# Fitting a minibinder to the strand edge of a BON domain protein

A strand edge poses a mixed chemical problem: its backbone offers hydrogen bonds, while the side chains around it are oily in one spot and charged in the next. That is the surface facing a 74-residue minibinder on our target, a bacterial BON domain-containing protein.

Target sequence: MSDEVCRYELNRKVRNILVSHNADMTKISYTSSNRTVCIYGSLWNNNNTDFNMSTVKALVSDLMNIPRVNSIQFDLDNWVIVADPGELVVMKGKESEMLPWGKDKNDPFL

Starting binder: GKISLAKLARVLLRKYGKPIVYIELDDGSKYEYDYKNDKLNVINDKDIPDEVDDNYEVLIKVYDGKLYIKLTKQ

Predicted starting complex, target first:
């Protein structure tokens, strides 16, 4: 019973934080279980503008400050985020499969 | 913040579940991740710090079931 209430409260707080930072809620998902929050999909700005680094860092910081959260895990397609106690690293990421490194002639696969 | 390349390698390995062939930086330095010993081995003989920060972008290429990582400083 208390676990169900905690999960509902966590999901509500996660949703509110994402909405308050103007995330495109059609492209991002989250689950919570046992005081762990997992956020996955893609993190894009709802206003058809790019998220900048400072906005992503603020969003992640708000998530880290949710009371009673033991762990937040990020599995995003376009960001690499490490959010551990005392450690916050946010990097833009881009994945591809079976494609060469763009047009960079210094790419060892070209 | 700052992160060691070894920790970044562990994060990426966990995220994708695929072995990492190497991590390459802008200056051409390359590191392979030895997950048996949880350490990075320099492939080319360059004396470069093994930490990166938020100013790097991470390009992740999946090829033949393996990860190729390039870090580009912006």
């Amino acid at each position: 019973m208390s676990d169900e209430v905690c999960r509902y409260e966590l999901n509500r707080k996660v949703r509110n934080i994402l909405v308050s930072h103007n995330a495109d809620m059609t492209k991002i998902s989250y689950t919570s279980s046992n005081r762990t929050v997992c956020i996955y999909g893609s993190l894009w700005n709802n206003n058809n503008t790019d998220f900048n680094m400072s906005t992503v860092k603020a969003l992640v910081s708000d998530l880290m400050n949710i009371p009673r959260v033991n762990s937040i895990q990020f599995d995003l397609d376009n960001w690499v985020i490490v959010a551990d106690p005392g450690e916050l690293v946010v990097m833009k990421g881009k994945e591809s499969e079976m494609l060469p490194w763009g047009k960079d002639k210094n790419d060892p696969f070209l | 913040g700052k992160i060691s390349l070894a920790k970044l390698a562990r994060v990426l390995l966990r995220k994708y579940g695929k072995p990492i062939v190497y991590i390459e930086l802008d200056d051409g330095s390359k590191y392979e991740y030895d997950y048996k010993n949880d350490k990075l081995n320099v492939i080319n003989d360059k004396d470069i710090p093994d930490e990166v920060d938020d100013n790097y972008e991470v390009l992740i290429k999946v090829y033949d079931g393996k990860l190729y990582i390039k870090l580009t400083k912006q």

Every structure and binding verdict here comes from computation, with nothing measured. Each step mutates the baseline, meaning the best design so far, and is compared with it.

## 1. Asp53→Arg

Q: Binder Asp53, in strand 5, only grazes target Met91. True or false: Asp53→Arg is predicted to outperform the baseline.

A: False, it falls far behind and is dropped. No reliable binding arrangement emerges. The charge reversal may disturb the binder or its approach, but so faint a contact doesn't explain the loss.

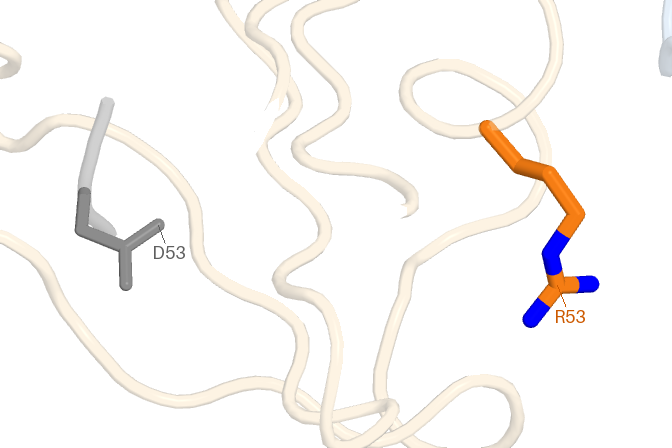
Asp53→Arg overlaid on the earlier design's pose, with the old side chain gray and the new one orange; target residues, blue in these close-ups, are too distant to appear. Throughout, dashed lines are the polar contacts of just the one model drawn; the text goes by what most predictions agree on, which may be fewer bonds.

## 2. Lys2→Arg

Q: Binder Lys2, in strand 1, brushes target Glu87 and Val89. Does Lys2→Arg weaken or strengthen the predicted grip?

A: Neither, and Lys2 stays. Arginine has the same charge and the same marginal contacts.

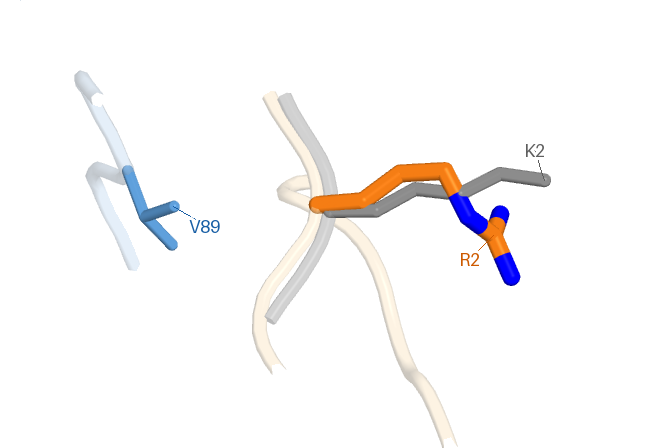
Lys2→Arg beside target Val89.

## 3. Val58→Lys

Q: Binder Val58, in strand 6, rests against target Val80 and Met91 and pairs its backbone with target Lys92 and Lys94. Is predicted binding preserved, improved or reduced by Val58→Lys?

A: Sharply reduced, with no dependable complex, so Val58 stays. Forcing a charge against an oily patch probably costs enough to disrupt the strand pairing too.

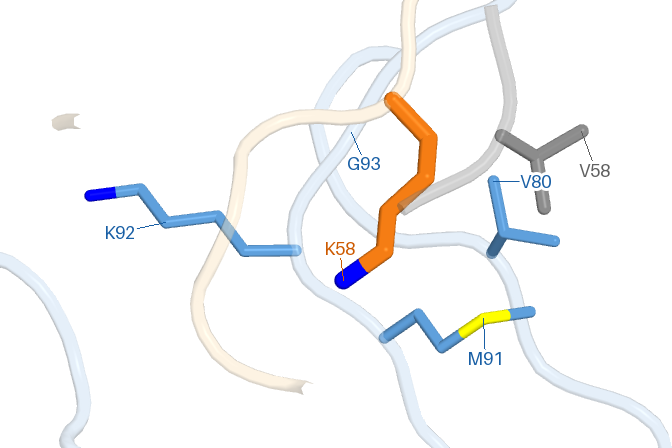
Val58→Lys with target Val80, Met91, Lys92 and Gly93.

## 4. Asp54→Ser, Val58→Leu and Leu59→Tyr

Q: The binder's loop residue Asp54 forms a salt bridge with target Lys57. In strand 6, Val58 meets target Val80 and Met91, and Leu59 meets target Lys94 and Trp101. True or false: Asp54→Ser, Val58→Leu and Leu59→Tyr together should outperform the baseline.

A: False, the trio underperforms and is discarded. Ser54 trades the salt bridge for contact with target Met53, Leu58 keeps valine's contacts, and Tyr59 loses Trp101. The missing bridge is a plausible cause, but the mutations can't be separated.

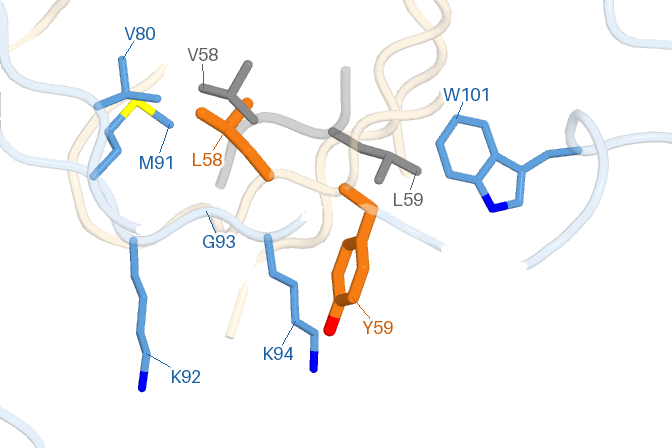
Val58→Leu and Leu59→Tyr near target Val80, Met91, Lys94 and Trp101.

## 5. Leu59→Glu

Q: Binder Leu59 lies against target Lys94 and Trp101. Would Leu59→Glu weaken or strengthen the modelled grip?

A: It strengthens it, and Glu59 enters the baseline. Glutamate stays against Lys94 and hydrogen-bonds to target Ser96, while binder Glu24 picks up Trp101. An acid likely suits these positive and polar neighbors better than leucine does.

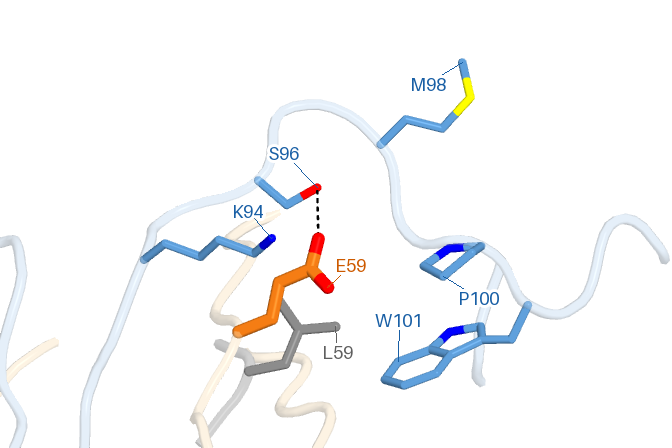
Leu59→Glu among target Lys94, Ser96, Met98, Pro100 and Trp101.

## 6. Lys15→Leu

Q: From the binder's helix, Lys15 forms a salt bridge with target Asp75 and a hydrogen bond to the target's Leu76 backbone. Does Lys15→Leu preserve, improve or reduce computed binding?

A: It reduces it, so Lys15 stays. Leucine still touches Asp75 but can make neither polar interaction, which probably accounts for the decline.

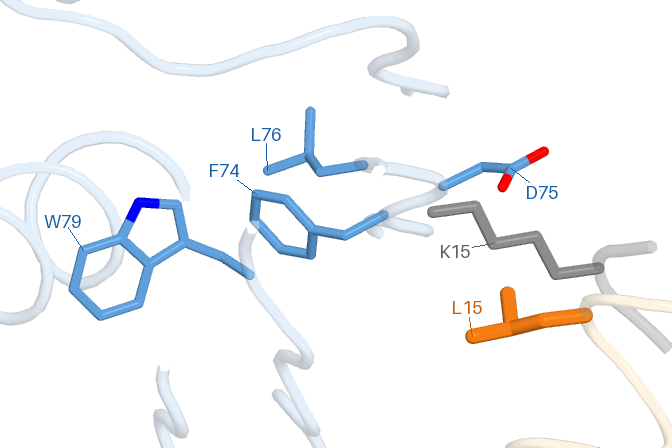
Lys15→Leu with target Phe74, Asp75, Leu76 and Trp79.

## 7. Ile69→Tyr

Q: Binder Ile69, in strand 7, scarcely reaches target Trp101. True or false: Ile69→Tyr is expected to beat the baseline.

A: False, it does far worse and is dropped. The complex can't be placed with confidence. Interface contacts offer no explanation; perhaps the larger ring crowds the binder's own fold.

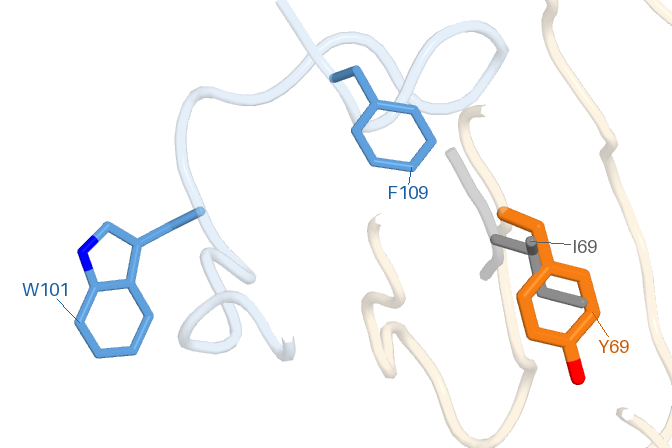
Ile69→Tyr near target Trp101 and Phe109.

## 8. Asp54→Glu

Q: In this baseline, binder Asp54 bridges to target Lys57 and hydrogen-bonds to the target's Val90 backbone. Does Asp54→Glu loosen or tighten the predicted hold?

A: It tightens it, and Glu54 is carried forward. Both polar interactions survive, and the side chain now lies against target Val89 and Val90. The extra methylene seems to add useful reach, even though binder Leu8 loses target Met91 and other contacts slip.

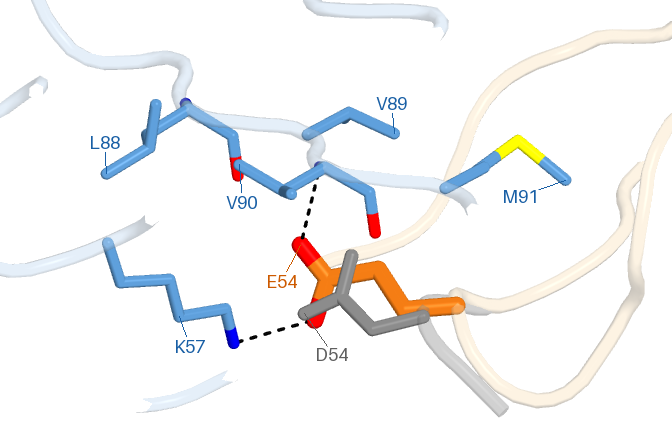
Asp54→Glu with target Lys57, Leu88, Val89, Val90 and Met91.

## 9. Glu59→Tyr, Tyr63→Lys and Lys70→Ile

Q: Binder Glu59 touches target Lys94 and hydrogen-bonds to target Ser96. Farther along strand 6, Tyr63 covers target Leu99 and Pro100, while Lys70 in strand 7 meets target Trp101. Is modelled binding preserved, improved or reduced by Glu59→Tyr, Tyr63→Lys and Lys70→Ile?

A: Greatly reduced, and none is kept. Tyr59 loses the Ser96 bond, Lys63 only skims target Asn106 and Asp107, and Ile70 touches Pro100 and Trp101. Binder Tyr16 also loses its hydrogen bond to target Glu95. Removing Glu59 may contribute, though blame can't be assigned.

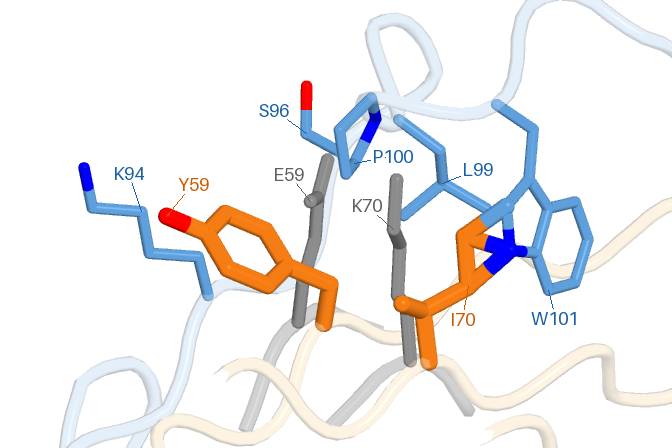
Glu59→Tyr and Lys70→Ile near target Lys94, Ser96, Leu99, Pro100 and Trp101.

## 10. Lys2→Ser, Ile43→Leu and Ile60→Arg

Q: Binder Lys2 brushes target Glu87 and Val89, and loop residue Ile43 brushes target Pro108 and Phe109. Ile60, in strand 6, pairs its backbone with target Lys94 and Ser96. True or false: Lys2→Ser, Ile43→Leu and Ile60→Arg together are predicted to outperform the baseline.

A: True, and all three join it. Ser2 remains peripheral, while Leu43 settles against Phe109. Arg60 keeps the pairing, lies along target Glu95 and hydrogen-bonds to the target's Leu76 backbone. Binder Lys15 gives up that backbone and gains a salt bridge to target Asp77. Both the oily and the polar additions could help.

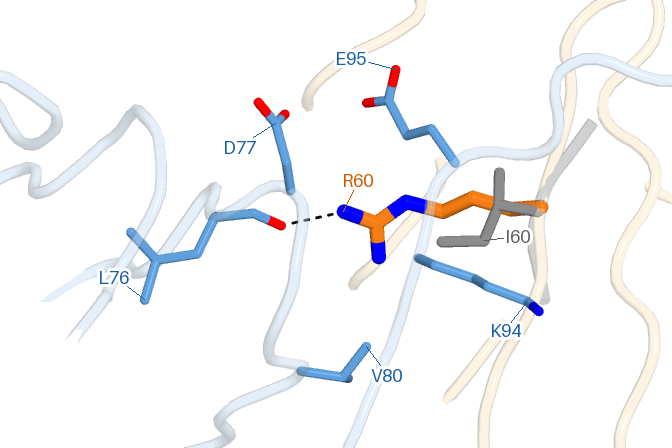
Ile60→Arg with target Leu76, Asp77, Val80, Lys94 and Glu95.

## 11. Arg60→His

Q: Binder Arg60 stretches past target Glu95 to the Leu76 backbone. Should Arg60→His weaken or strengthen the computed grip?

A: It weakens it, so Arg60 stays. Histidine retains the strand pairing and touches target Lys94 and Glu95, but the Leu76 bond disappears. Arginine's length and positive charge appear to suit this acidic corner.

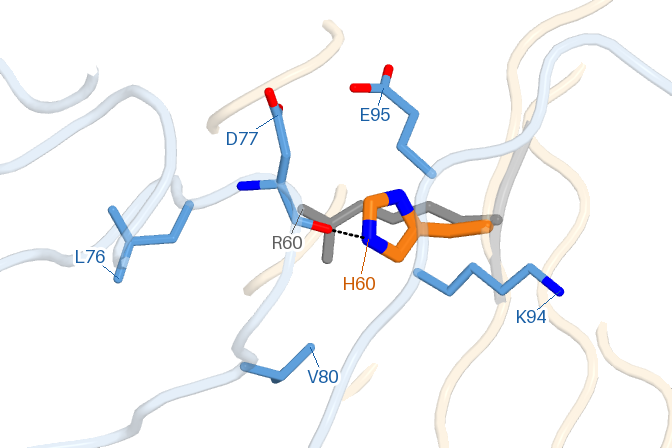
Arg60→His with target Leu76, Asp77, Val80, Lys94 and Glu95.

## 12. Lys70→Arg

Q: Binder Lys70 leans on target Trp101. Is predicted binding preserved, improved or reduced after Lys70→Arg?

A: Preserved, and the baseline stands. Arg70 finds no lasting partner, while binder Arg14 gains contact with target Gln73. Touching Trp101 from here seems dispensable.

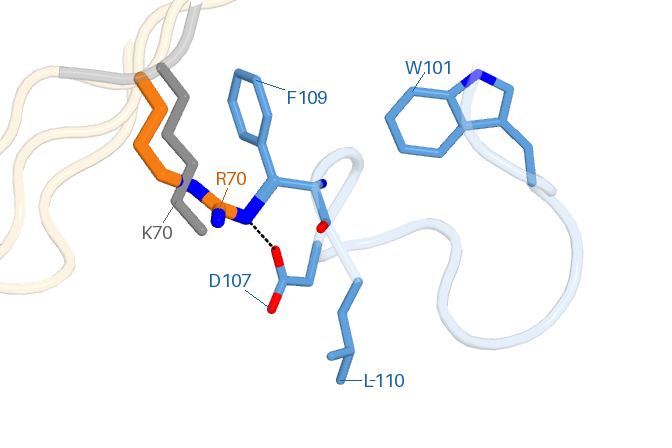
Lys70→Arg near target Trp101, Asp107, Phe109 and Leu110.

## 13. Glu54→Asp, Glu59→Leu and Arg60→Ile

Q: Binder Glu54 engages target Lys57, Val89 and Val90. Glu59 meets target Lys94, Ser96 and Trp101, and Arg60 reaches target Leu76 and Glu95. True or false: reverting with Glu54→Asp, Glu59→Leu and Arg60→Ile should beat the baseline in the model.

A: False, it underperforms and is set aside. The Lys57 salt bridge and strand pairing remain, but the side-chain hydrogen bonds to Val90, Ser96 and Leu76 vanish. Binder Lys15 also loses its bridges to target Asp77 and Glu95. This supports the polar residues as a group.

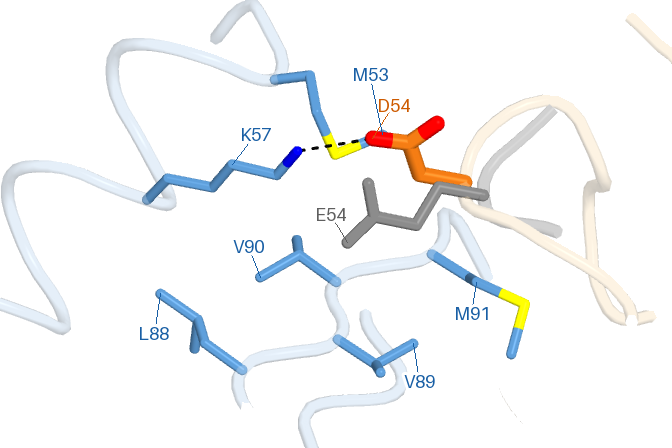
Glu54→Asp with target Met53, Lys57, Leu88, Val89, Val90 and Met91.

## 14. Glu57→Leu

Q: Binder Glu57, in strand 6, rests on target Lys92. Does Glu57→Leu weaken or strengthen the expected grip?

A: Neither, so Glu57 stays. Leucine touches Lys92 and target Gly93, while binder Glu59 loses its Ser96 bond. Gains and losses may cancel, and charge here seems optional.

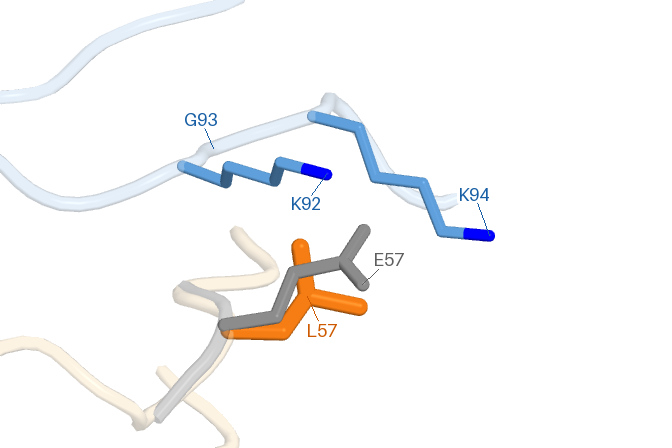
Glu57→Leu beside target Lys92, Gly93 and Lys94.

## 15. Asp47→Pro

Q: Binder Asp47 sits in a loop, without a consistent target partner. Does Asp47→Pro preserve, improve or reduce modelled binding?

A: It preserves it and isn't adopted. Proline also stays clear of the target, and the loop apparently tolerates its rigidity.

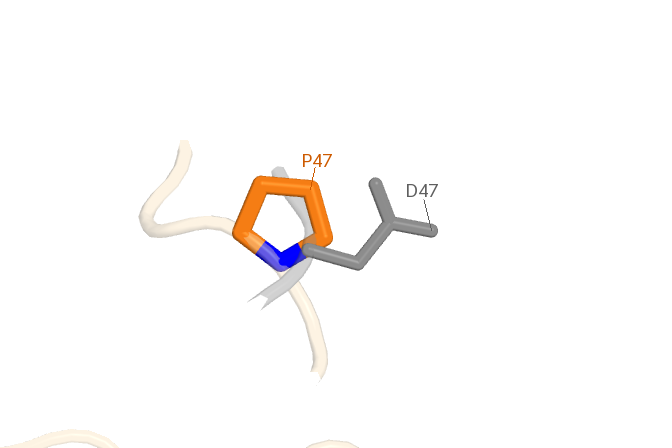
Asp47→Pro, with no target residue near enough to draw.

## 16. Gly1→Ser

Q: Gly1, at the binder's tip, makes no persistent target contact. True or false: Gly1→Ser is predicted to outperform the baseline.

A: False, the two tie and Gly1 stays. Serine merely grazes target Leu88 and Val89, probably too lightly to matter.

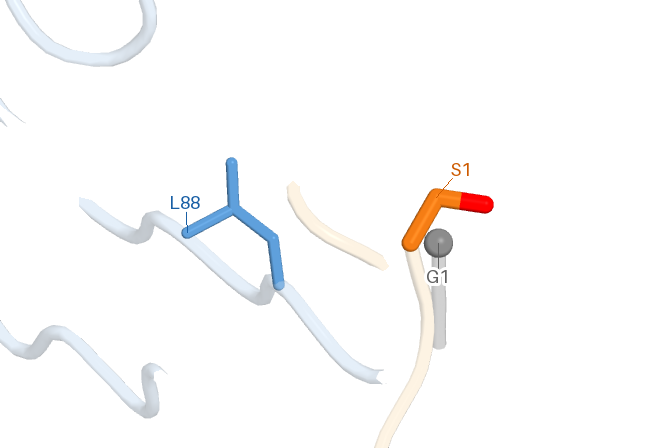
Gly1→Ser near target Leu88.

## 17. Tyr63→Ala

Q: Binder Tyr63 lies over target Leu99 and Pro100. Would Tyr63→Ala weaken or strengthen the predicted hold?

A: It is essentially unchanged, and Tyr63 stays. Alanine loses those contacts, suggesting that the ring contributes little against this target loop.

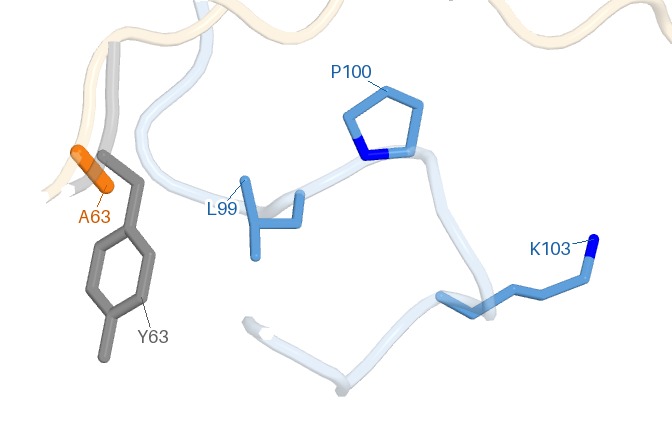
Tyr63→Ala near target Leu99, Pro100 and Lys103.

## 18. Lys61→Tyr

Q: Binder Lys61, in strand 6, touches target Ser96, Met98 and Leu99 and hydrogen-bonds to the target backbone at Glu97 and Met98. Is computed binding preserved, improved or reduced by Lys61→Tyr?

A: Preserved, so the baseline holds. Tyrosine gives up the hydrogen bonds but spreads across target Ser96, Leu99, Pro100 and Trp101, plausibly an even trade.

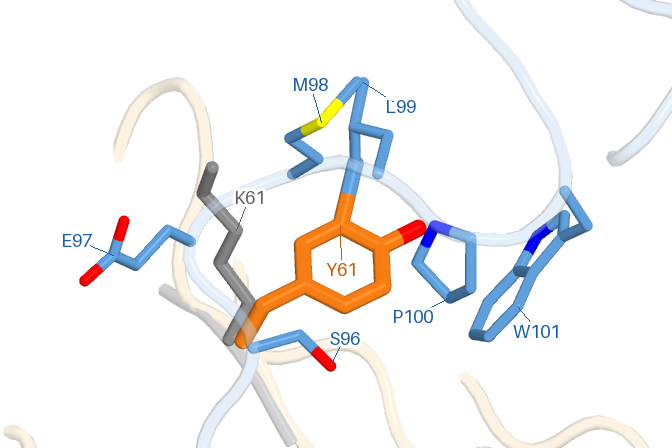
Lys61→Tyr along the target loop from Ser96 to Trp101.

## 19. Asp53→Glu, Val58→Glu and Ile69→Tyr

Q: Binder Val58 sits against target Val80 and Met91, while Asp53 and Ile69 just skim target Met91 and Trp101, respectively. True or false: Asp53→Glu, Val58→Glu and Ile69→Tyr together are expected to beat the baseline.

A: False, the variant trails badly, yields no trustworthy complex and is dropped. Tyr69 was damaging alone, and Glu58 again puts charge on the oily patch, so either could suffice. The effect of Glu53 is unknown.

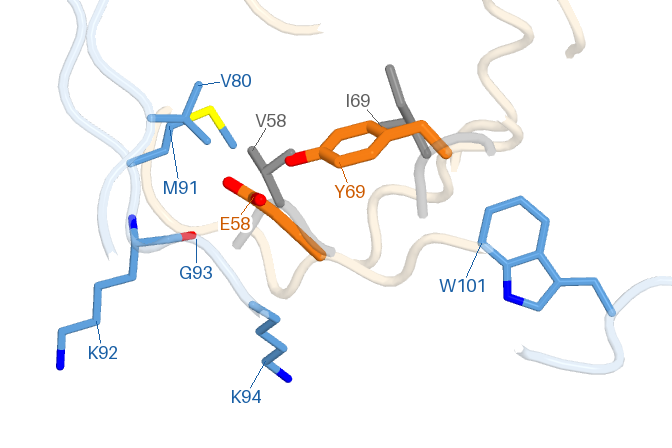
Val58→Glu and Ile69→Tyr near target Val80, Met91, Lys94 and Trp101.

## What this target wants

The best design comes from step 10 and carries Lys2→Ser, Ile43→Leu, Asp54→Glu, Leu59→Glu and Ile60→Arg. Its interface is confidently modelled, and its predicted binding is far better than the starting binder's.

Final binder: GSISLAKLARVLLRKYGKPIVYIELDDGSKYEYDYKNDKLNVLNDKDIPDEVDENYEVERKVYDGKLYIKLTKQ

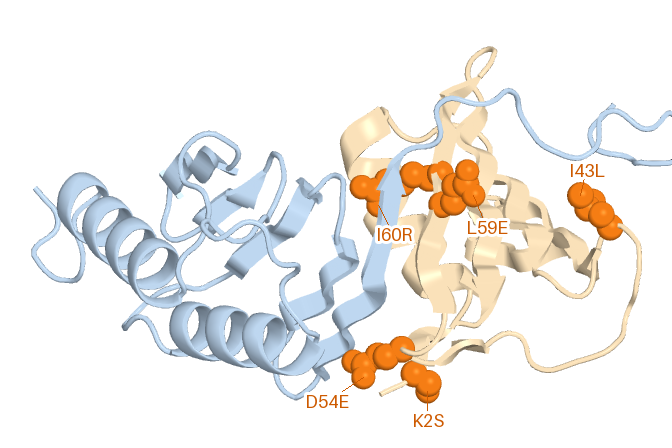
The final complex, with the target pale blue, the binder pale orange and side chains that differ from the start as orange spheres.

The predictions favor a binder strand that pairs with the target backbone at Lys92, Lys94 and Ser96, with a compact hydrophobic residue at binder position 58 against target Val80 and Met91. Around that center they favor long, charged side chains. Binder Glu54 reaches target Lys57 and Val90, Glu59 sits by target Lys94 and Ser96, Arg60 reaches the target's Leu76 backbone, and Lys15 faces target Asp77 and Glu95.

Binder Lys7 also bridges to target Asp84 and Glu87, and Tyr22, Leu43 and Tyr68 gather around target Phe109, though their individual worth is untested. Binder positions 1, 2, 47, 57, 61, 63 and 70 each tolerate the single substitution tried.

The predictions argue against charge at binder position 58, leucine at 15 and histidine at 60. They also strongly disfavor arginine at 53 and tyrosine at 69, so a residue that hardly meets the target is not necessarily free to change.